The starting design is a 76-residue minibinder that lies against its target, a VapC family toxin from a type II toxin-antitoxin system of Cyanophyceae (possibly one domain of it).

Target: MTQTRLFLDTNVLVYAHDASSQHHDTSAALLSAIFAREFSGVIAEQNLFELYRILTNPIAMKNKPLTAEEAKALIETVYLGGVFQVVYLTQPILHQAFSLAVQRNIIVAGAINIGSRQVV

Starting design: MKSLREELAEFIRKKAEENPNFSVSIREVEEDGKTSYLIIFKVKKPNGGVIESPSLADDLEEAFRIIKKNLETFGV

Predicted structure:
């Protein structure tokens, strides 16, 4: 109970790493606050796959993508180094995500993020 | 003989002088009486992209390793 838990969406992560983004300052400050132990950072496993895809995609990165090796190293260092709690997809999360997608008429990626927050 | 703190500072300074597309800042972070090191690594890639990555090291030896790994990854 010493720290607020922050569940970060993939877009926030992309902005935090891309210093050219207009949303960079806000997103990078949030990420830095998590590394400074001011907040507890939580992300879903899916967010990391989405992040890798976006960071290596020339269209998404306006022709300035990371290489596969750069994206791998960034994700391993920043998100798999012990600072973040990573929520892995489990069968209960999947069942809940598909139910939410049907109930709220939203795409599965959004439903997975909501379901991950409910089990953490 | 130099301390590890002085050695790391000199290493960063020399790398920054050699390569204008790179910067590192290190800040001490305390929680429950324990000191960790918040590292902000920033690099401008040849394609013009500017990438920023935070890291948290438990001690200066780990900080040194993380910085060296980042430099190697981004070709600095």
């Amino acid at each position: 109970m010493t720290q607020t838990r922050l569940f970060l969406d993939t877009n926030v992560l992309v902005y935090a790493h891309d210093a050219s983004s207009q949303h960079h300052d806000t997103s990078a400050a949030l990420l830095s606050a998590i590394f400074a132990r001011e907040f507890s950072g939580v992300i879903a496993e899916q967010n990391l796959f989405e992040l890798y895809r976006i960071l290596t995609n020339p269209i998404a990165m306006k022709n300035k993508p990371l290489t596969a090796e750069e994206a791998k190293a960034l994700i391993e260092t920043v998100y798999l180094g012990g600072v973040f709690q990573v929520v892995y997809l489990t069968q209960p999360i999947l069942h809940q995500a598909f139910s939410l997608a049907v109930q709220r008429n939203i795409i599965v990626a959004g439903a997975i993020n909501i379901g991950s927050r409910q089990v953490v | 003989m130099k301390s590890l703190r002085e050695e790391l500072a000199e290493f960063i300074r020399k790398k920054a002088e050699e390569n204008p597309n790179f910067s590192v800042s290190i800040r001490e972070v305390e929680e429950d009486g324990k000191t960790s090191y918040l590292i902000i690594f920033k690099v401008k890639k040849p394609n013009g992209g500017v990438i920023e990555s935070p890291s948290l090291a438990d001690d200066l030896e780990e900080a040194f390793r993380i910085i060296k790994k980042n430099l190697e990854t981004f070709g600095v």

The binder's third strand forms backbone hydrogen bonds with target H17 and A19 and sets P54 against target L31, F35 and V78. Its first two strands reach target F35 to R37, while K45, N47 and the second helix meet the target from K64 to A73. All structures and outcomes here are computed predictions for the interface, not measurements. Each variant is compared with the baseline, the best design so far.

## Variant 1

Problem: What do L38V in the second strand and N47F in a loop do together?

Solution: Predicted binding is greatly reduced, and no reliable pose emerges. L38 rests on target F35, while N47 touches target K64 and hydrogen-bonds to the P65 backbone. A phenylalanine side chain cannot make that bond, but either substitution could be responsible.

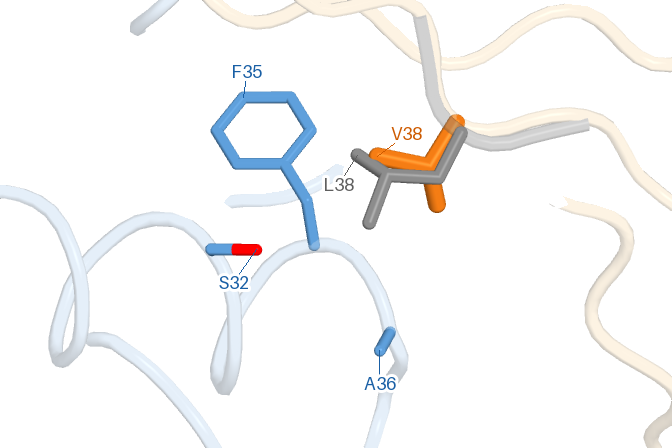
L38V near target S32, F35 and A36, with the old side chain gray, the new one orange and target residues blue. In every panel, a dashed line is a polar contact in that particular model; the text counts only contacts that most of the models share.

## Variant 2

Problem: How does the third strand respond to V50A with P54E?

Solution: The variant is predicted to bind much more weakly, with its placement uncertain. Alanine offers target A19 less surface, and glutamate brings a charge to the nonpolar patch of target L31, F35 and V78. Both could be costly.

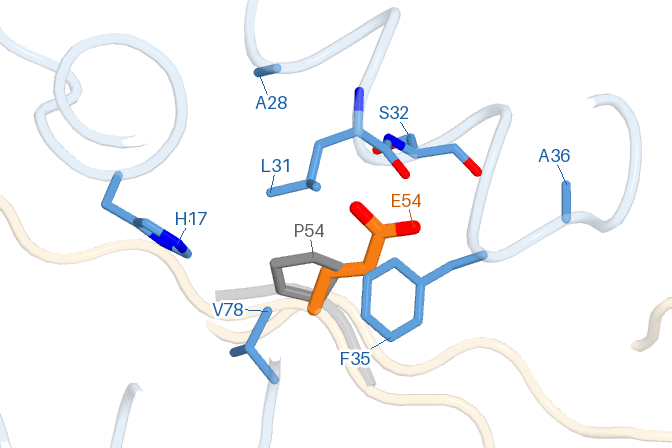
P54E laid onto the earlier pose, near target L31, F35 and V78.

## Variant 3

Problem: What follows from S53V in the third strand and F74H in the second helix?

Solution: Predicted binding is reduced. V53 meets target L74, which serine only grazes, and H74 adds a hydrogen bond to target E70. However, binder K45 stops packing against E70, and L56 shifts from target R37 to F35. New contacts need not mean a net gain.

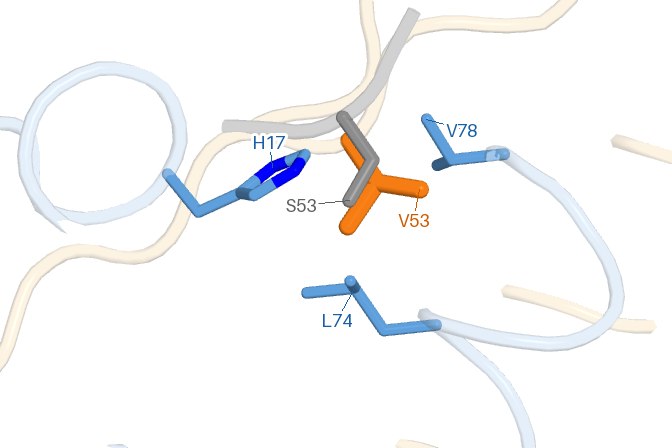
S53V beside target H17, L74 and V78.

## Variant 4

Problem: What happens with V29I in the first strand and K45E in the second?

Solution: The binder is predicted to bind more weakly, in a different pose. V29's contact with target A36 is gone, as are K45's bond to the target P65 backbone and salt bridge to E70. E45 pairs with target R5 instead. Repulsion from E70 may drive the move, though V29I could contribute.

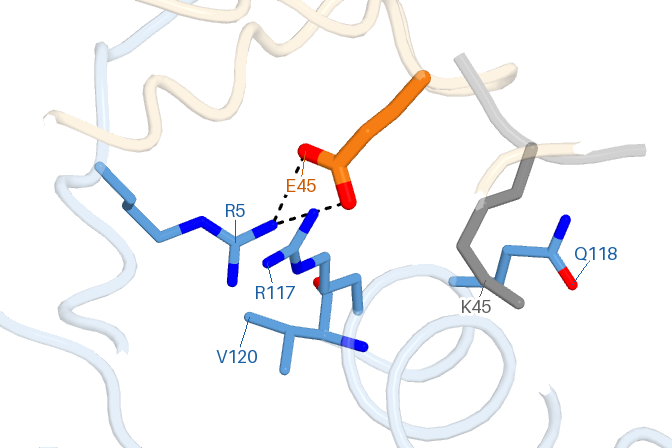
K45E, with the old binder laid onto the new pose, near target R5, R117, Q118 and V120.

## Variant 5

Problem: What does V50T do on its own?

Solution: It reduces predicted binding. Threonine keeps both the backbone hydrogen bond and the packing with target A19, so the contacts alone do not explain this. Its hydroxyl probably suits the alanine less well than valine's methyl group does.

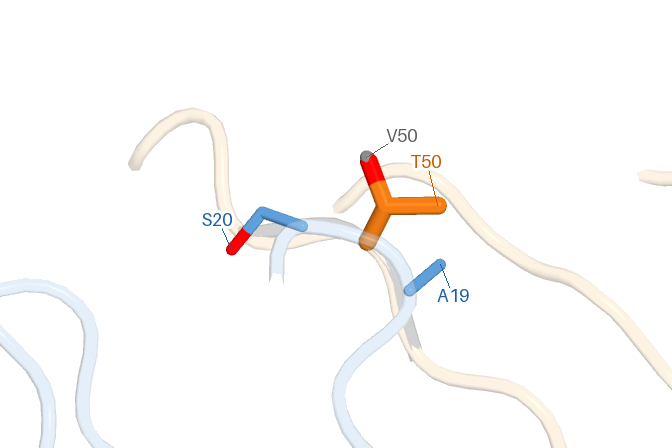
V50T beside target A19 and S20.

## Variant 6

Problem: How does E52V affect the third strand?

Solution: Predicted binding is sharply reduced, and the binder has no dependable placement. E52 bonds to target H17 through its backbone and both packs against and hydrogen-bonds to H24. Valine is short and nonpolar, so losing the H24 interaction is a likely cause.

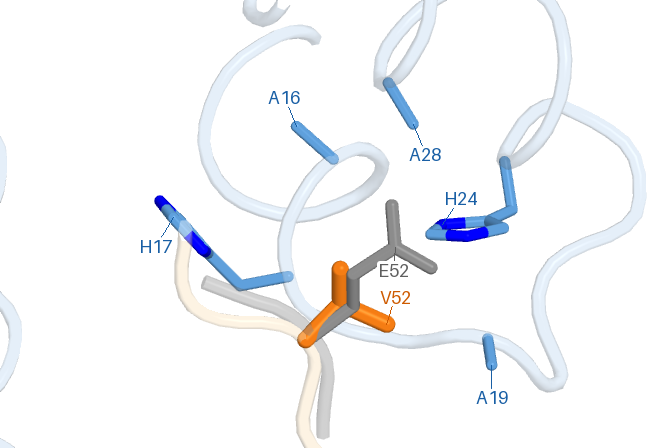
E52V near target H17, A19 and H24.

## Variant 7

Problem: What is the effect of E31H in the first strand?

Solution: This variant is predicted to bind more tightly and becomes the baseline. Histidine still lies against target R37 but gives up glutamate's salt bridge to it and hydrogen bond to target Q3. Those losses do not explain a gain. Perhaps the ring packs well against arginine, while the polar pairs were worth little in competition with water.

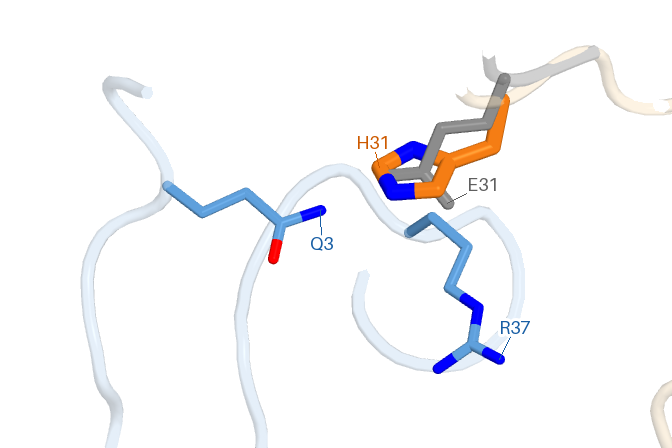
E31H beside target Q3 and R37.

## Variant 8

Problem: What does L38V do alone, now that H31 is in place?

Solution: Predicted binding is essentially unchanged, so L38 stays. Both side chains touch target F35 and A36, and binder R27 gains a hydrogen bond to target S32. This tolerance casts suspicion on N47F in variant 1, although the baseline differs.

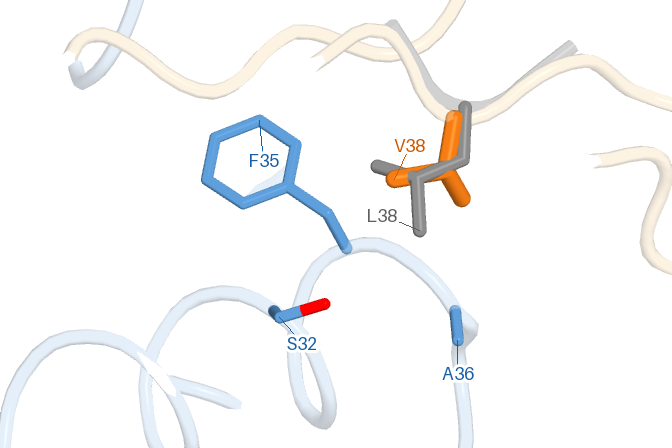
L38V beside target S32, F35 and A36.

## Variant 9

Problem: How does the binder fare with P54R?

Solution: It is predicted to bind far more weakly. Arginine keeps target L31 and F35 and hydrogen-bonds to S32 and the A28 backbone, but loses V78. Binder L56 also trades target R37 for F35. The added bonds apparently cannot repay placing a long, charged side chain on this nonpolar patch.

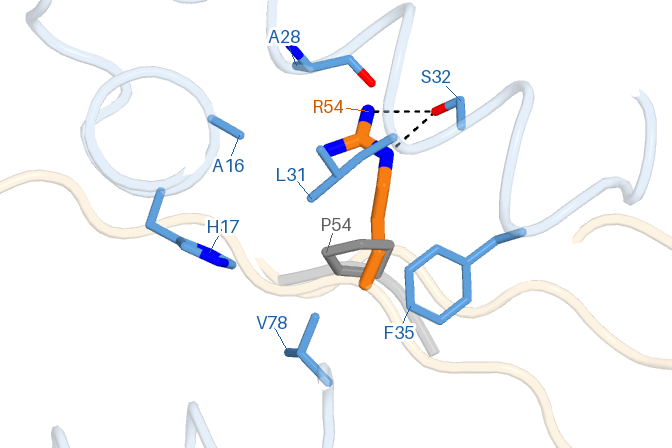
P54R among target A28, L31, S32, F35 and V78.

## Variant 10

Problem: What comes of I40N in the second strand with L56F in the third?

Solution: Predicted binding is reduced. F56 adds target F35 to leucine's contacts with R37 and V83, while N40 loses isoleucine's faint touch on S32. Binder V29 also leaves target A36, and P54 leaves V78. Either the larger ring or the polar asparagine might unsettle the sheet.

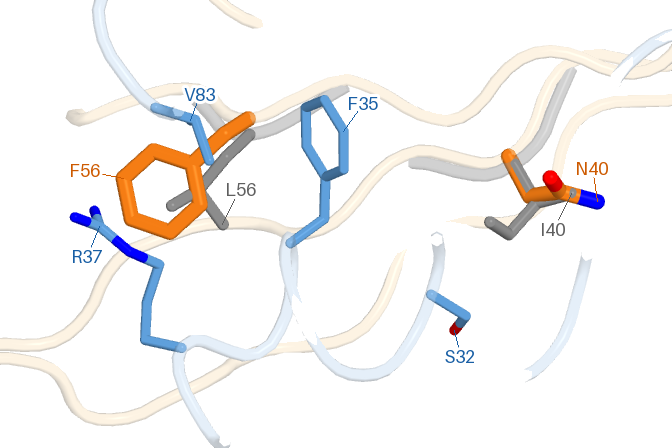
L56F and I40N near target S32, F35, R37 and V83.

## Variant 11

Problem: What does S55N change in the third strand?

Solution: Predicted binding stays about the same, and S55 is retained. Both residues only brush target F35 and T77, with asparagine also grazing V78. Binder L56 gains target F35 as P54 loses V78. Position 55 seems peripheral.

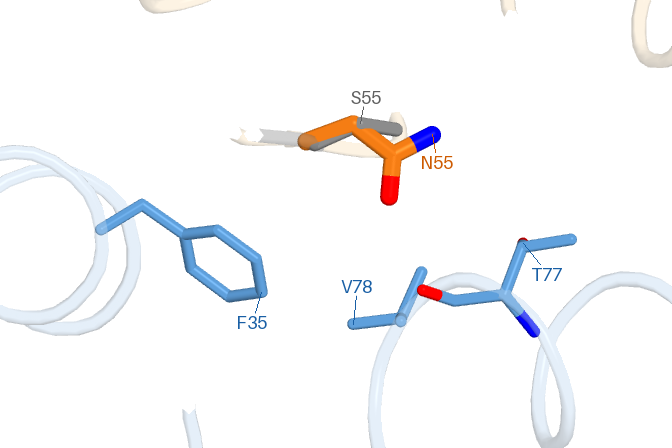
S55N near target F35, T77 and V78.

## Variant 12

Problem: How does T73R affect the second helix?

Solution: Predicted binding is much reduced. Threonine sits against target E70 and A73. Arginine keeps A73 and hydrogen-bonds to target T77, but loses E70 rather than forming a salt bridge with it. It may be too long for this close approach.

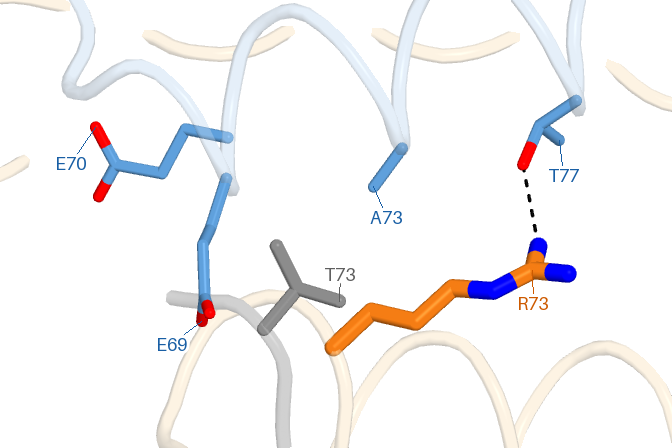
T73R near target E69, E70, A73 and T77.

## Variant 13

Problem: What happens with the small, polar substitution P54S?

Solution: The variant is predicted to bind much more weakly, and its pose is uncertain. Serine lacks the nonpolar ring that meets target L31, F35 and V78. Since large and small replacements both fare poorly, proline's packing, its backbone rigidity or both probably matter.

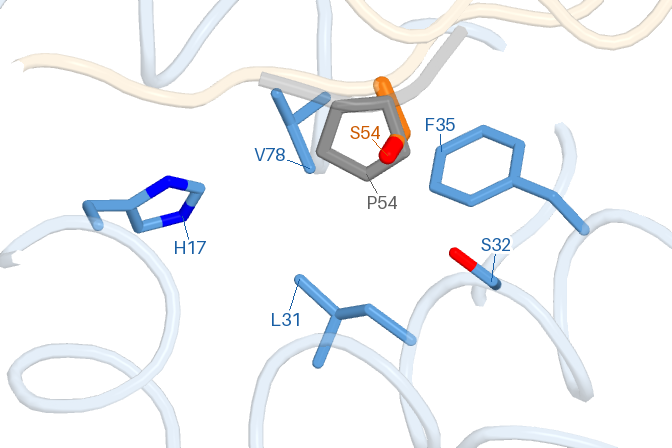
P54S near target L31, F35 and V78.

## Variant 14

Problem: What do I51K and L56F do together in the third strand?

Solution: Predicted binding is greatly reduced, with no trustworthy pose. Lysine puts a charge where I51 meets target L66, and phenylalanine adds bulk by target R37 and V83. L56F retains a pose in variant 10, which points toward I51K without isolating it.

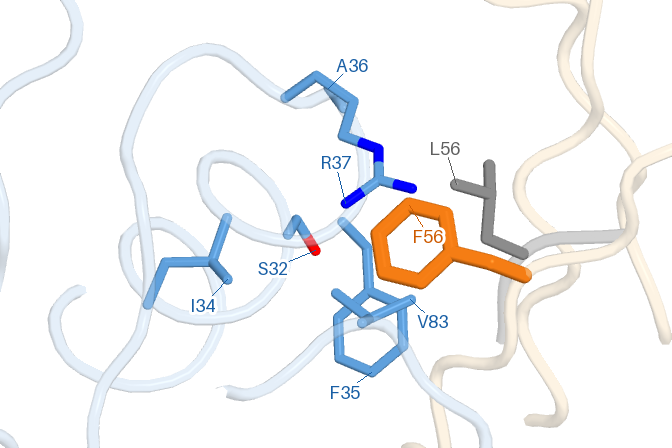
L56F laid onto the earlier pose, near target F35, R37 and V83.

## Variant 15

Problem: What results from L38F in the second strand and V50L in the third?

Solution: Predicted binding is improved, and both substitutions join H31 in the baseline. F38 keeps target F35 and exchanges A36 for S32, while L50 preserves the backbone bond and packing with A19. Binder V29 gains target R37, and P54 loses L31. Larger nonpolar side chains may cover these surfaces better, but neither can be credited alone.

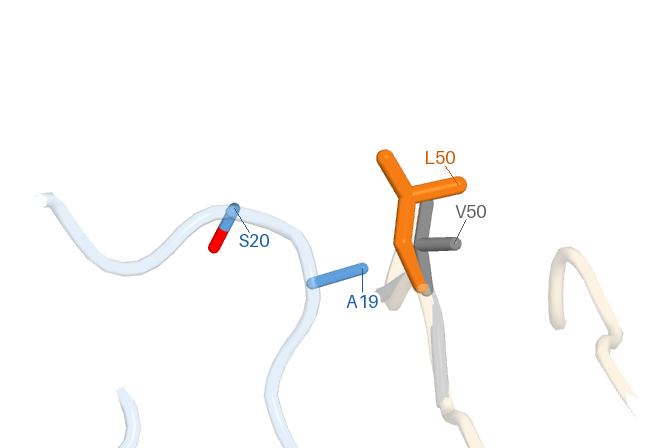
V50L beside target A19 and S20.

## Variant 16

Problem: What does S53I do in the third strand?

Solution: It leaves predicted binding about unchanged, so S53 remains. Isoleucine packs against target L74 and binder P54 gains target H17, with no evident benefit. Valine makes the same contact in variant 3, hinting that F74H may account for the loss there.

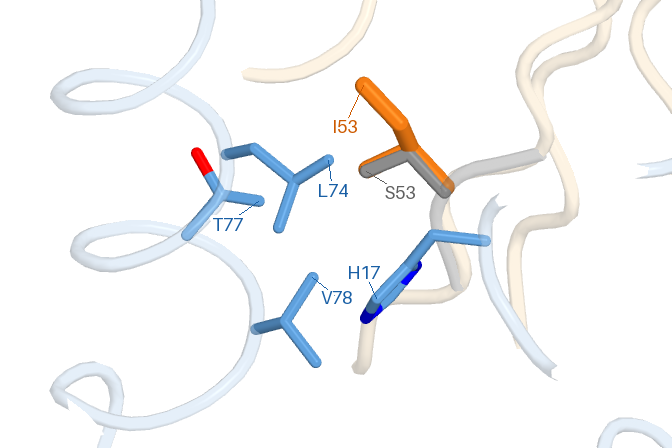
S53I near target H17, L74, T77 and V78.

## Variant 17

Problem: How does T73V affect the second helix?

Solution: Predicted binding is effectively unchanged, and the baseline keeps T73. Valine has nearly the same shape and touches the same target E70 and A73. Compact size seems to matter here more than the hydroxyl.

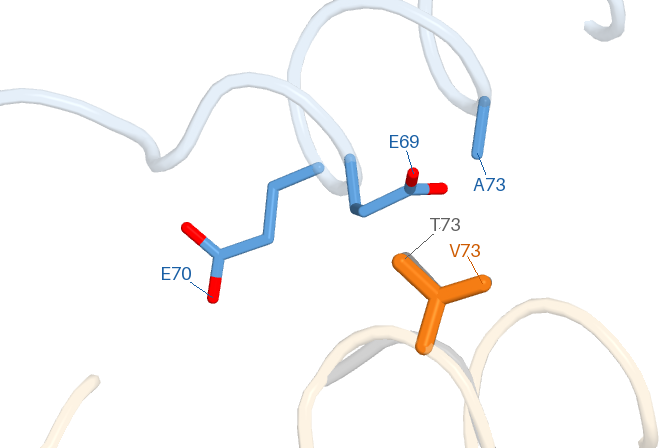
T73V near target E69, E70 and A73.

## The best design and what the target wants

The best design carries E31H, L38F and V50L. It is predicted to bind much more tightly than the start, with a confidently modelled interface that also includes a salt bridge from binder K69 to target E76.

Final design: MKSLREELAEFIRKKAEENPNFSVSIREVEHDGKTSYFIIFKVKKPNGGLIESPSLADDLEEAFRIIKKNLETFGV

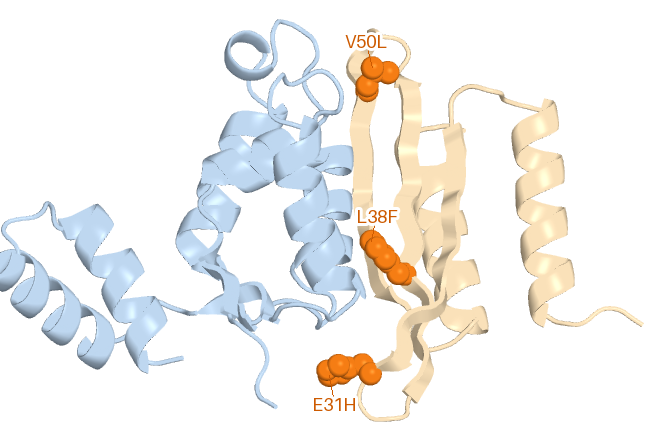
The final complex, with the target pale blue, the binder pale orange and side chains that differ from the start as orange spheres.

The predictions favor a binder whose third strand pairs with the backbone of target H17 and A19. That strand does best with a nonpolar residue at 50, glutamate at 52 facing target H24, and proline at 54 against target F35 and V78. Histidine at 31 suits target R37, and phenylalanine at 38 is favored in combination with leucine at 50. Position 73 prefers a compact side chain, while 53 and 55 tolerate the changes tried.

Paired substitutions give less certain support for keeping binder K45 by target E70, N47 by the P65 backbone, I51 on L66, L56 by V83 and F74 against E70. The predictions argue against threonine at 50, valine at 52, arginine or serine at 54, and arginine at 73. Extra hydrogen bonds do not appear to make up for a side chain that fits poorly.